# A minibinder against a Rhodospirillales cAMP-binding protein

Target, the cAMP-binding protein: MSDTAGTPGLQRVFPRGTVIFKEGDTGHEAYLLQQGTVRIFKTTAGRKITIGRVWPFQVFGEMALLDDSPRMATALVDDDATCLVLTKEAIRTMMDQAPPGLNTLIQSLLATIRELGDDLADARSSLADHGVE

Starting binder: SDEAQYREVRRLLLLVAGVPIKAKREGNISENLRKLIELIINLAFKMFDLNVDVVKARKILRKITGEGSGKKN

Computed backbone of the complex, before any changes:
Amino acid sequence: MSDTAGTPGLQRVFPRGTVIFKEGDTGHEAYLLQQGTVRIFKTTAGRKITIGRVWPFQVFGEMALLDDSPRMATALVDDDATCLVLTKEAIRTMMDQAPPGLNTLIQSLLATIRELGDDLADARSSLADHGVE
Amino acid sequence: SDEAQYREVRRLLLLVAGVPIKAKREGNISENLRKLIELIINLAFKMFDLNVDVVKARKILRKITGEGSGKKN
């Protein structure tokens, strides 16, 4: 019955309060969130600035593997999380088999997301300087 | 409208991926290509959400710091 879905990956459980990865680290794997919630934040001017949240059935941590860059942000578990692990090898295989147009699109999306993440962290840090949370 | 945009982006990505339209029934897409398409869609949503948040934050910031001192000339 699971004929077209492929084999499930390794499952991991992260208690609330776990830091799954930190901004600046080398990325080794990505995750598909199955249950729980994860907060994504950057540290800017000594502040932890939330730039996103991960909800069930979303992928996170994949960007560092797609362009071989350091983790752009810290991933913190807000609610006990269950994840499927996406290995670097699985992501590389998908990229190697991608038509050139999709790879170019992916790289453009990654660059834009990184820029917007920095812009948001900077803007929210500036708001915090003026007493806006 | 977001539902319609999602469906259209997915359709365009499948077309760019070179899925043979005339020889294909939805089930001929390789598992890796399907996963890649879903990954791209998730990245696009991340980009969109971030852009909305940046615009909102900058609008507020402009109002409290730099409307060009237009309230007093």

The structures and all effects on binding described here were computed, not measured.

## The middle of the binder's second helix

In silico, the Met47→Ala, Leu50→Phe variant bound about as well as the starting binder, which remained the working design. Binder Met47 had lain against the target's Leu109, Thr112 and Ile113, and alanine reached only Ile113. Phe50 kept the leucine's contacts with target Ile113, Leu116 and Gly117 and added Ile51, so a gain there may have offset a loss at 47.

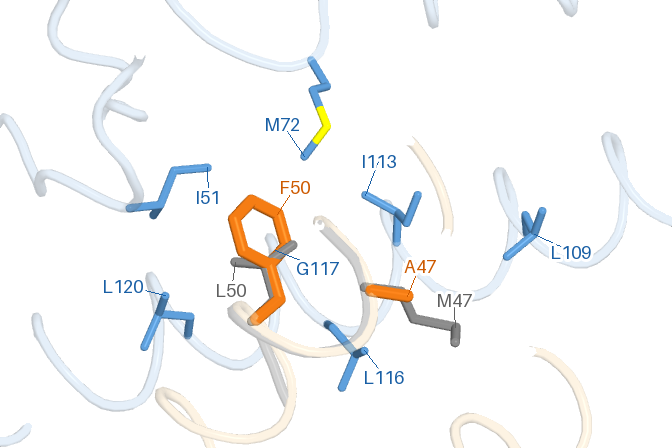
Leu50→Phe and Met47→Ala near target Ile51, Leu109, Ile113 and Leu116, with old side chains gray, new ones orange and target residues blue. Here and below, any dashes link polar atoms that lie close in one sampled model; some don't hold up in repeat predictions, and the text doesn't count them.

For Asn42→Gln with Asn51→His, the predicted affinity was better, and this became the working design. Both asparagines had only grazed the target. The longer Gln42 packed against target Gln58 and Val59 and hydrogen-bonded to the Val59 backbone, while His51 settled on target Leu116. Added reach at either position could explain the gain.

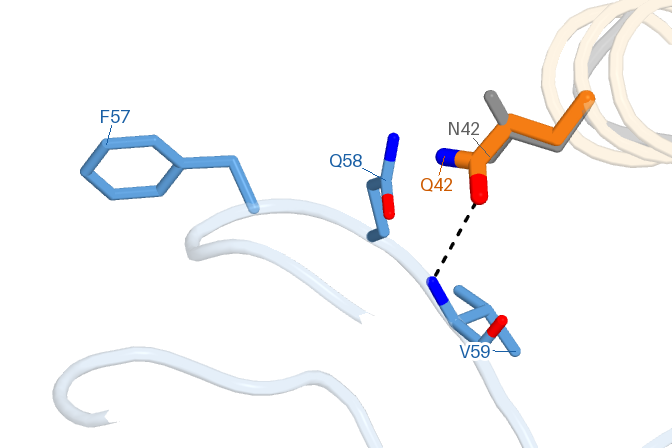
Asn42→Gln beside target Phe57, Gln58 and Val59.

Once Leu43→Ile and Leu61→Tyr were in the sequence, predicted affinity was far lower, and no reliable complex emerged. Binder Leu43 had sat against target Glu62, Leu110 and Ile113, and Leu61 against Ser126 and Leu127. Isoleucine branches close to the backbone and tyrosine is much larger than leucine, so either might have fitted badly.

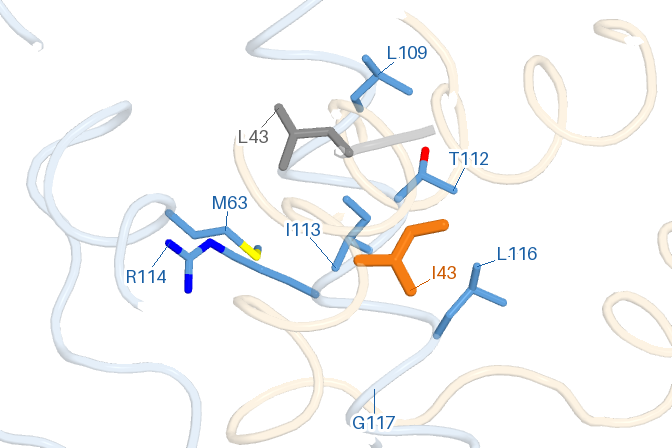
Leu43→Ile near target Met63, Leu109 and Ile113, with the variant laid onto the earlier design's pose.

Introduced together, Leu15→Gly and Leu43→Phe impaired modelled binding. Phe43 kept the leucine's partners and also reached target Met63, Leu66 and Leu109, but Gly15 gave up the binder's contact with target Leu105. Glycine also tends to destabilize helices, so the cost may have lain there, although crowding by the ring was possible too.

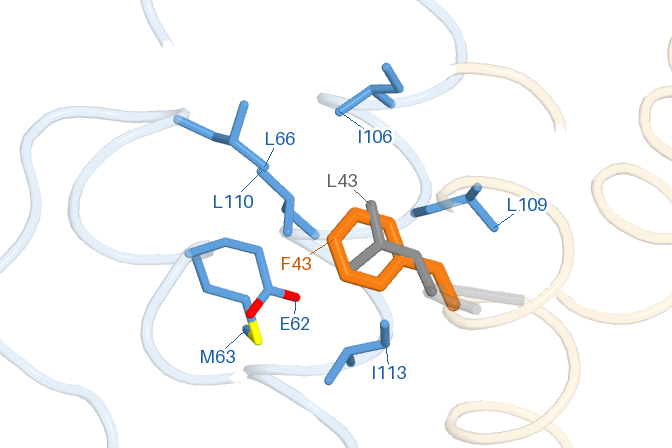
Leu43→Phe among target Glu62, Met63, Leu66, Leu109, Leu110 and Ile113.

The Gln5→Ala, Leu50→Ile variant was predicted to bind more loosely than the working design. Binder Gln5 had packed on target Leu116 and hydrogen-bonded to Asp119, and alanine did neither. Ile50 kept target Leu116 and picked up Leu120, but lost Ile51, Ile113 and Gly117. Both substitutions thus removed contacts that may have mattered.

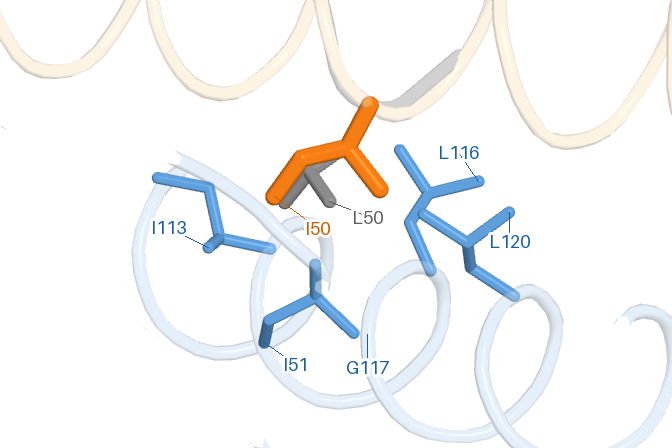
Leu50→Ile near target Ile51, Ile113, Leu116, Gly117 and Leu120.

## The rim and the hydrophobic face

Computed affinity improved with Pro20→Val, Lys59→Arg and Ile64→Leu, and all were carried into the working design. The contacts offered little explanation. Binder positions 20 and 59 had no consistent contact before or after, and Leu64 only brushed target Leu127, His130 and Val132, where isoleucine had packed on His130. Binder Gln5 did gain a hydrogen bond to target Glu115. Removing the proline might have steadied the first helix, but that substitution was not tested alone.

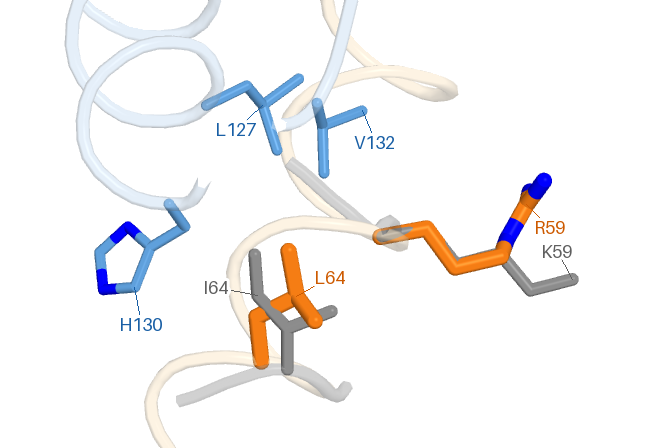
Ile64→Leu and Lys59→Arg, shown with target Leu127, His130 and Val132.

With Leu12→Arg and Ser30→His, the prediction was worse. Binder Leu12 had rested on target Ser108, Leu109 and Thr112. Arginine hydrogen-bonded to Ser108 and still touched Leu109, but lost Thr112 and brought a charge to a largely nonpolar surface. Position 30, in a binder loop, made no lasting contact either way, leaving Arg12 the likelier cause.

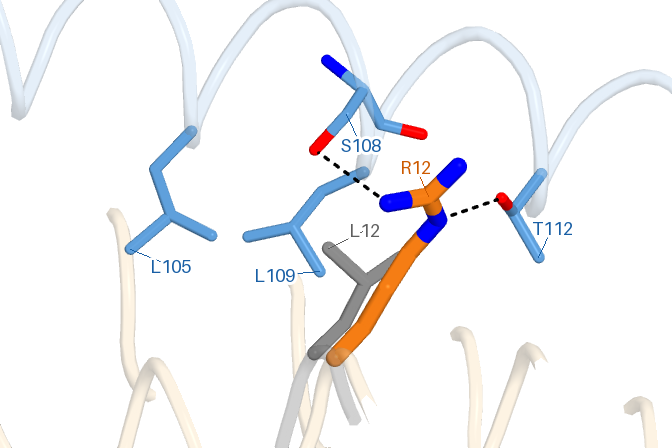
Leu12→Arg against target Leu105, Ser108, Leu109 and Thr112.

Once Leu15→Ile, Leu36→Glu and Leu50→Arg were in place, expected affinity was much lower, and the binder could not be placed with confidence. Binder Leu15 had covered target Leu105, Leu36 had met Met94, Met95 and Ile106, and Leu50 had lain by Ile51, Ile113 and Leu116. Burying charges against such greasy patches is costly, which probably outweighed the conservative substitution at 15.

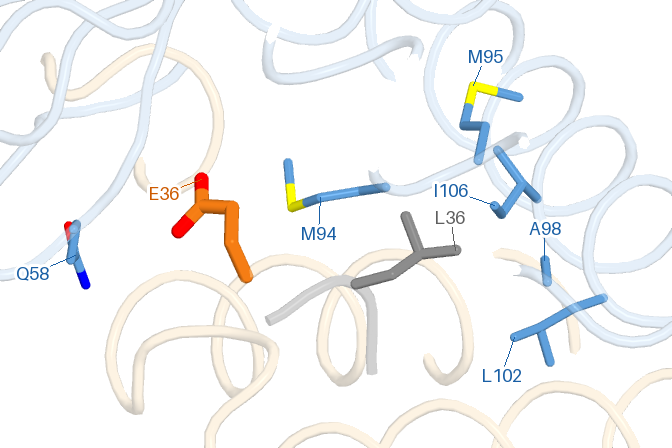
Leu36→Glu near target Met94, Met95, Leu102 and Ile106, with the variant superposed on the earlier design's pose.

Lys46→Arg and Ile60→Phe together had little effect on predicted binding and were not kept. Like the lysine, binder Arg46 formed a salt bridge with target Glu62 and a hydrogen bond to the Val59 backbone, and it also touched Ile113. Phe60 stayed on target Leu127 and added Val132. Each preserved the old chemistry, and the extra contacts apparently bought little.

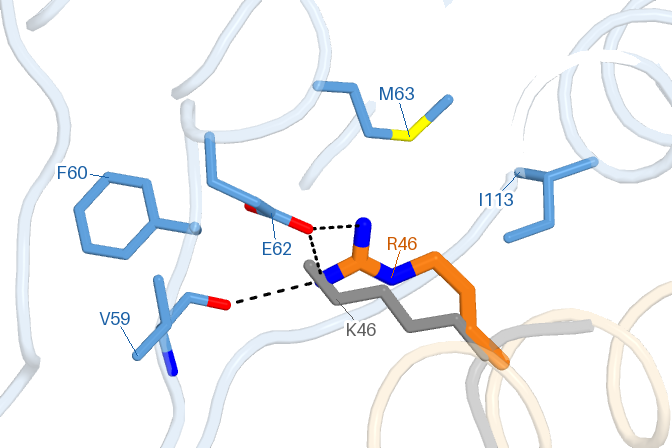
Lys46→Arg beside target Val59, Glu62 and Ile113.

## Along the target's long helix

The Gln5→Asn, Arg11→Leu variant was predicted to be far looser than the working design, with no dependable binding pose. Binder Gln5 had hydrogen-bonded to target Glu115 and Asp119 while lying on Leu116, and asparagine may have been too short to do the same. Arg11 had scarcely touched target Ser108, but replacing it removed a charge and probably exposed a greasy side chain, so it could not be discounted.

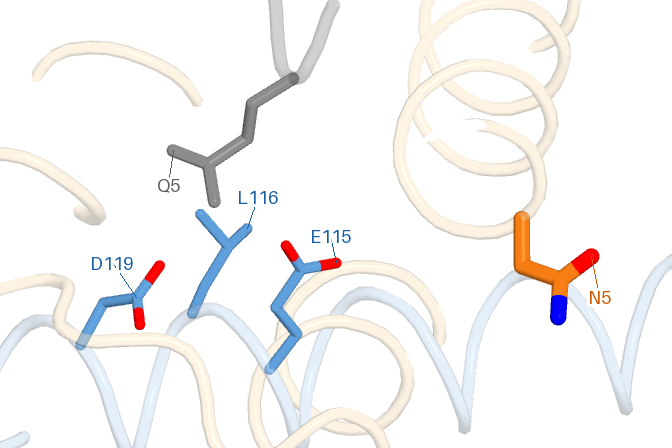
Gln5→Asn near target Glu115, Leu116 and Asp119, with the variant laid onto the earlier design's pose.

In silico, affinity fell steeply with Leu43→Glu, Met47→Leu and Leu50→Ile, and the placement of the binder became uncertain. The original side chains had formed a hydrophobic ridge on successive helical turns, all touching target Ile113. Glu43 would have put a negative charge among nonpolar residues and close to target Glu62. That seemed the harshest substitution, though Ile50 had also appeared in a weaker variant before.

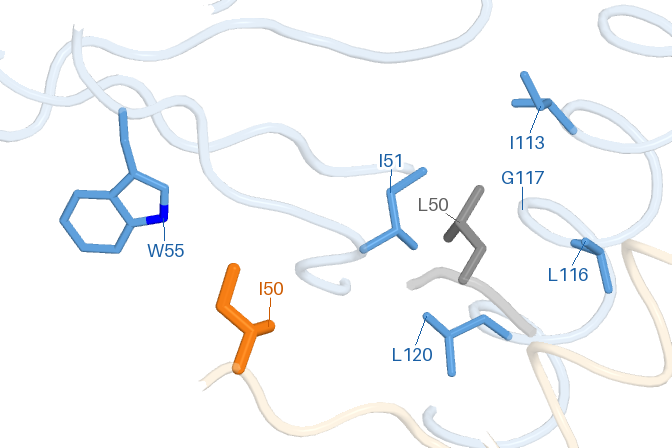
Leu50→Ile near target Ile51, Ile113, Leu116 and Leu120, with the variant superposed on the earlier design's pose.

For Glu8→Arg, Gln42→His and Ala44→Gly, the prediction showed no clear difference, so the working design stood. Binder Arg8 made a salt bridge with target Glu115, where glutamate had merely grazed Thr112. His42 stayed on target Val59 but lost Gln58 and traded the backbone hydrogen bond for one to Glu62. Position 44 hardly touched target Leu109 with either residue. Small gains and losses may have cancelled.

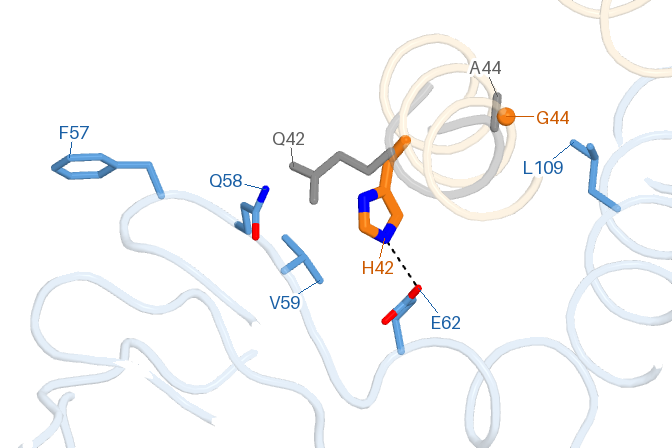
Gln42→His and Ala44→Gly with target Gln58, Val59, Glu62 and Leu109.

Once Glu8→Ile and Val19→Ser were introduced, modelled affinity was far lower. Binder Ile8 made only glancing contact with target Leu109 and Thr112, little more than the glutamate had. Val19 had packed on target Leu102, whereas the small, polar serine just brushed Pro99. Binder Gln5 also lost its hydrogen bonds to target Glu115 and Asp119, suggesting a looser hold along the first helix.

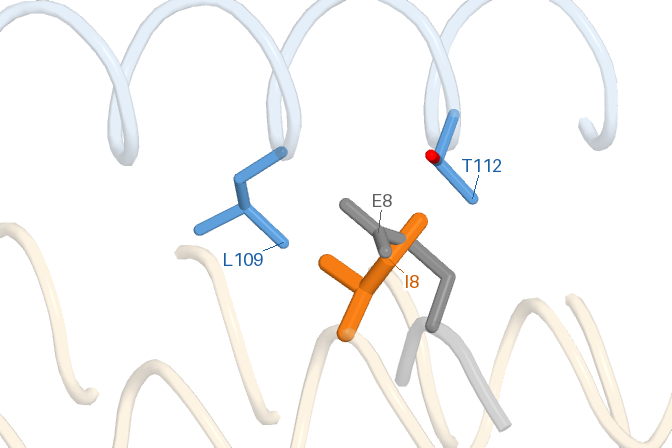
Glu8→Ile beside target Leu109 and Thr112, with the old binder laid onto the new pose.

The combination of Leu12→Val, Val16→Met and Ile40→Tyr severely impaired predicted binding. Binder position 12 moved from target Ser108, Leu109 and Thr112 to Leu105, and position 16 from Leu105 and Leu109 to Leu102. Tyr40 kept target Leu102 and Ile106 and spread onto Leu105 and Leu109. Binder Gln5 meanwhile left target Glu115 and Asp119 for Thr112. The first helix seemed to have slid along the target, perhaps displaced by the bulkier side chains.

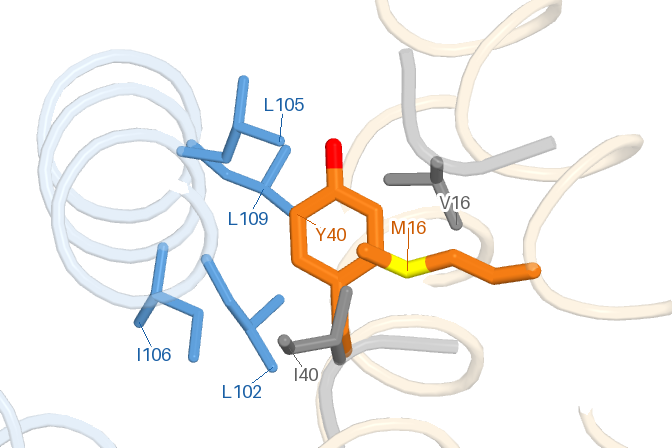
Ile40→Tyr and Val16→Met against target Leu102, Leu105, Ile106 and Leu109.

## The second helix from end to end

The Asn32→Tyr, Leu50→Glu, Val54→Ala variant was expected to bind much more weakly, and it yielded no trustworthy pose. Binder Asn32 had touched target Met94 and Gln97, while Leu50 and Val54 had together covered the stretch from Ile113 to Leu120. A carboxylate at 50 and a smaller residue at 54 would plausibly have stripped that hydrophobic cover. The tyrosine's part could not be separated out.

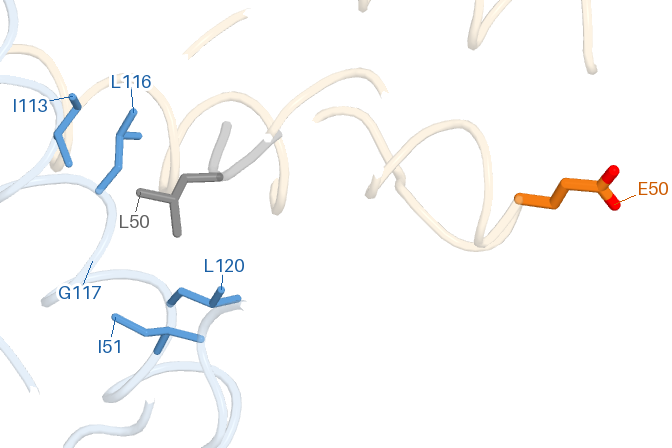
Leu50→Glu near target Ile51, Ile113, Leu116 and Leu120, with the variant laid onto the earlier design's pose.

Computed affinity with Gln42→Asn and His51→Tyr was on par with the working design, which was retained. Binder Asn42 lost the packing on target Gln58 and Val59 but kept the hydrogen bond to the Val59 backbone, and Tyr51 lay on target Leu116 as histidine had. Glutamine therefore looked dispensable at 42, hinting that a ring at 51 had contributed to the earlier gain.

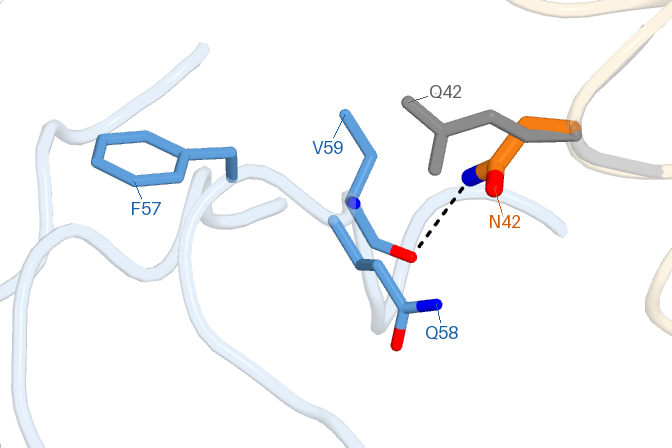
Gln42→Asn beside target Phe57, Gln58 and Val59.

For Asn32→Ile, Ile60→Met and Leu61→Asn, the prediction was far worse. Binder Ile32 still met target Met94 and Gln97, and Met60 still met Leu127. Asn61 kept target Leu127, lost Ser126 and hydrogen-bonded to the Ala123 backbone, perhaps a poor exchange for leucine's nonpolar surface. These modest local differences did not account for so large a drop, though the distant binder Gln5 also lost its contacts with target Glu115, Leu116 and Asp119.

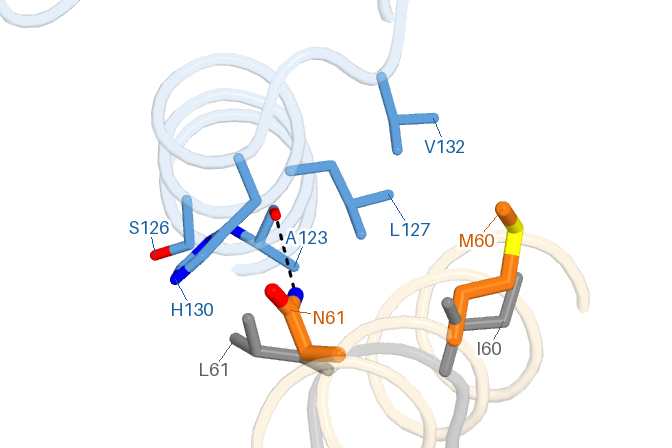
Leu61→Asn and Ile60→Met near target Ala123, Ser126 and Leu127.

Once Arg11→Leu and Leu43→Arg were in the sequence, predicted affinity was far lower, with no well-defined complex. Binder Arg11 had only skimmed target Ser108, whereas Leu43 had nestled against Glu62, Leu109, Leu110 and Ile113. Even with Glu62 nearby, arginine probably suited this mostly hydrophobic site poorly. Leu11 had now appeared in both this variant and another very weak one, however, and may have shared the blame.

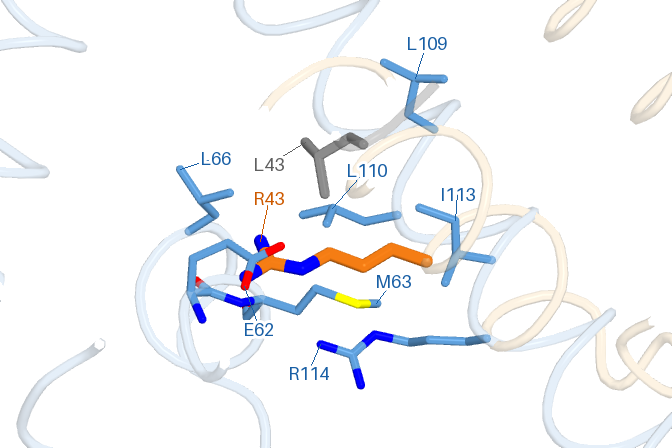
Leu43→Arg among target Glu62, Leu109, Leu110 and Ile113, with the variant superposed on the earlier design's pose.

## What the target wants from a binder

The best design carried Pro20→Val, Asn42→Gln, Asn51→His, Lys59→Arg and Ile64→Leu. It had a confidently modelled interface and was predicted to bind far better than the starting binder.

Final binder: SDEAQYREVRRLLLLVAGVVIKAKREGNISENLRKLIELIIQLAFKMFDLHVDVVKARRILRKLTGEGSGKKN

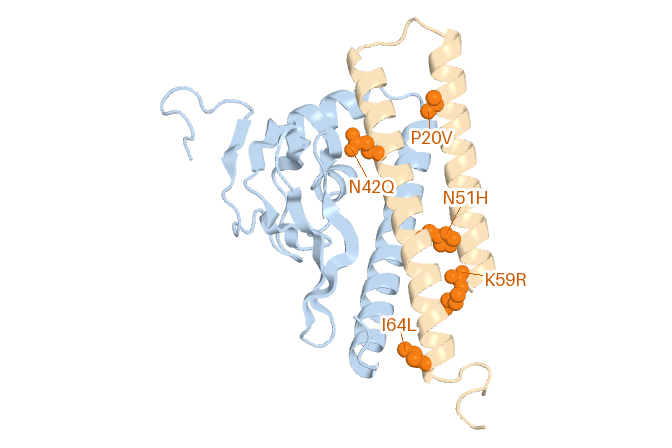
The whole final complex, with the target pale blue, the binder pale orange and side chains that differ from the start as orange spheres.

The predictions favored a continuous nonpolar surface along the target's long helix, from Leu102 to Leu127. The binder's first helix supplied Leu12, Leu15, Val16 and Val19, and its second supplied Leu36, Leu39, Ile40, Leu43, Met47, Leu50, Val54, Ile60 and Leu61. Shape seemed to matter as well as hydrophobicity: no variant replacing Leu43 held up, and at 50 only the phenylalanine variant kept pace with leucine.

Around that surface, the predictions favored polar side chains with matching partners. These were binder Gln5 reaching target Glu115 and Asp119, a hydrogen-bonding residue at 42 by the target's Val59 strand, and lysine or arginine at 46 for target Glu62. Binder Asp53 and Arg58 paired with target Arg124 and Asp119, though neither was varied. Histidine or tyrosine at 51 suited target Leu116.

The predictions argued against charges at binder positions 12, 36, 43 and 50, smaller side chains at 5, 15 and 19, and added bulk at 16 and 40 together. Every substitution came with others, so these preferences remained inferences from combinations.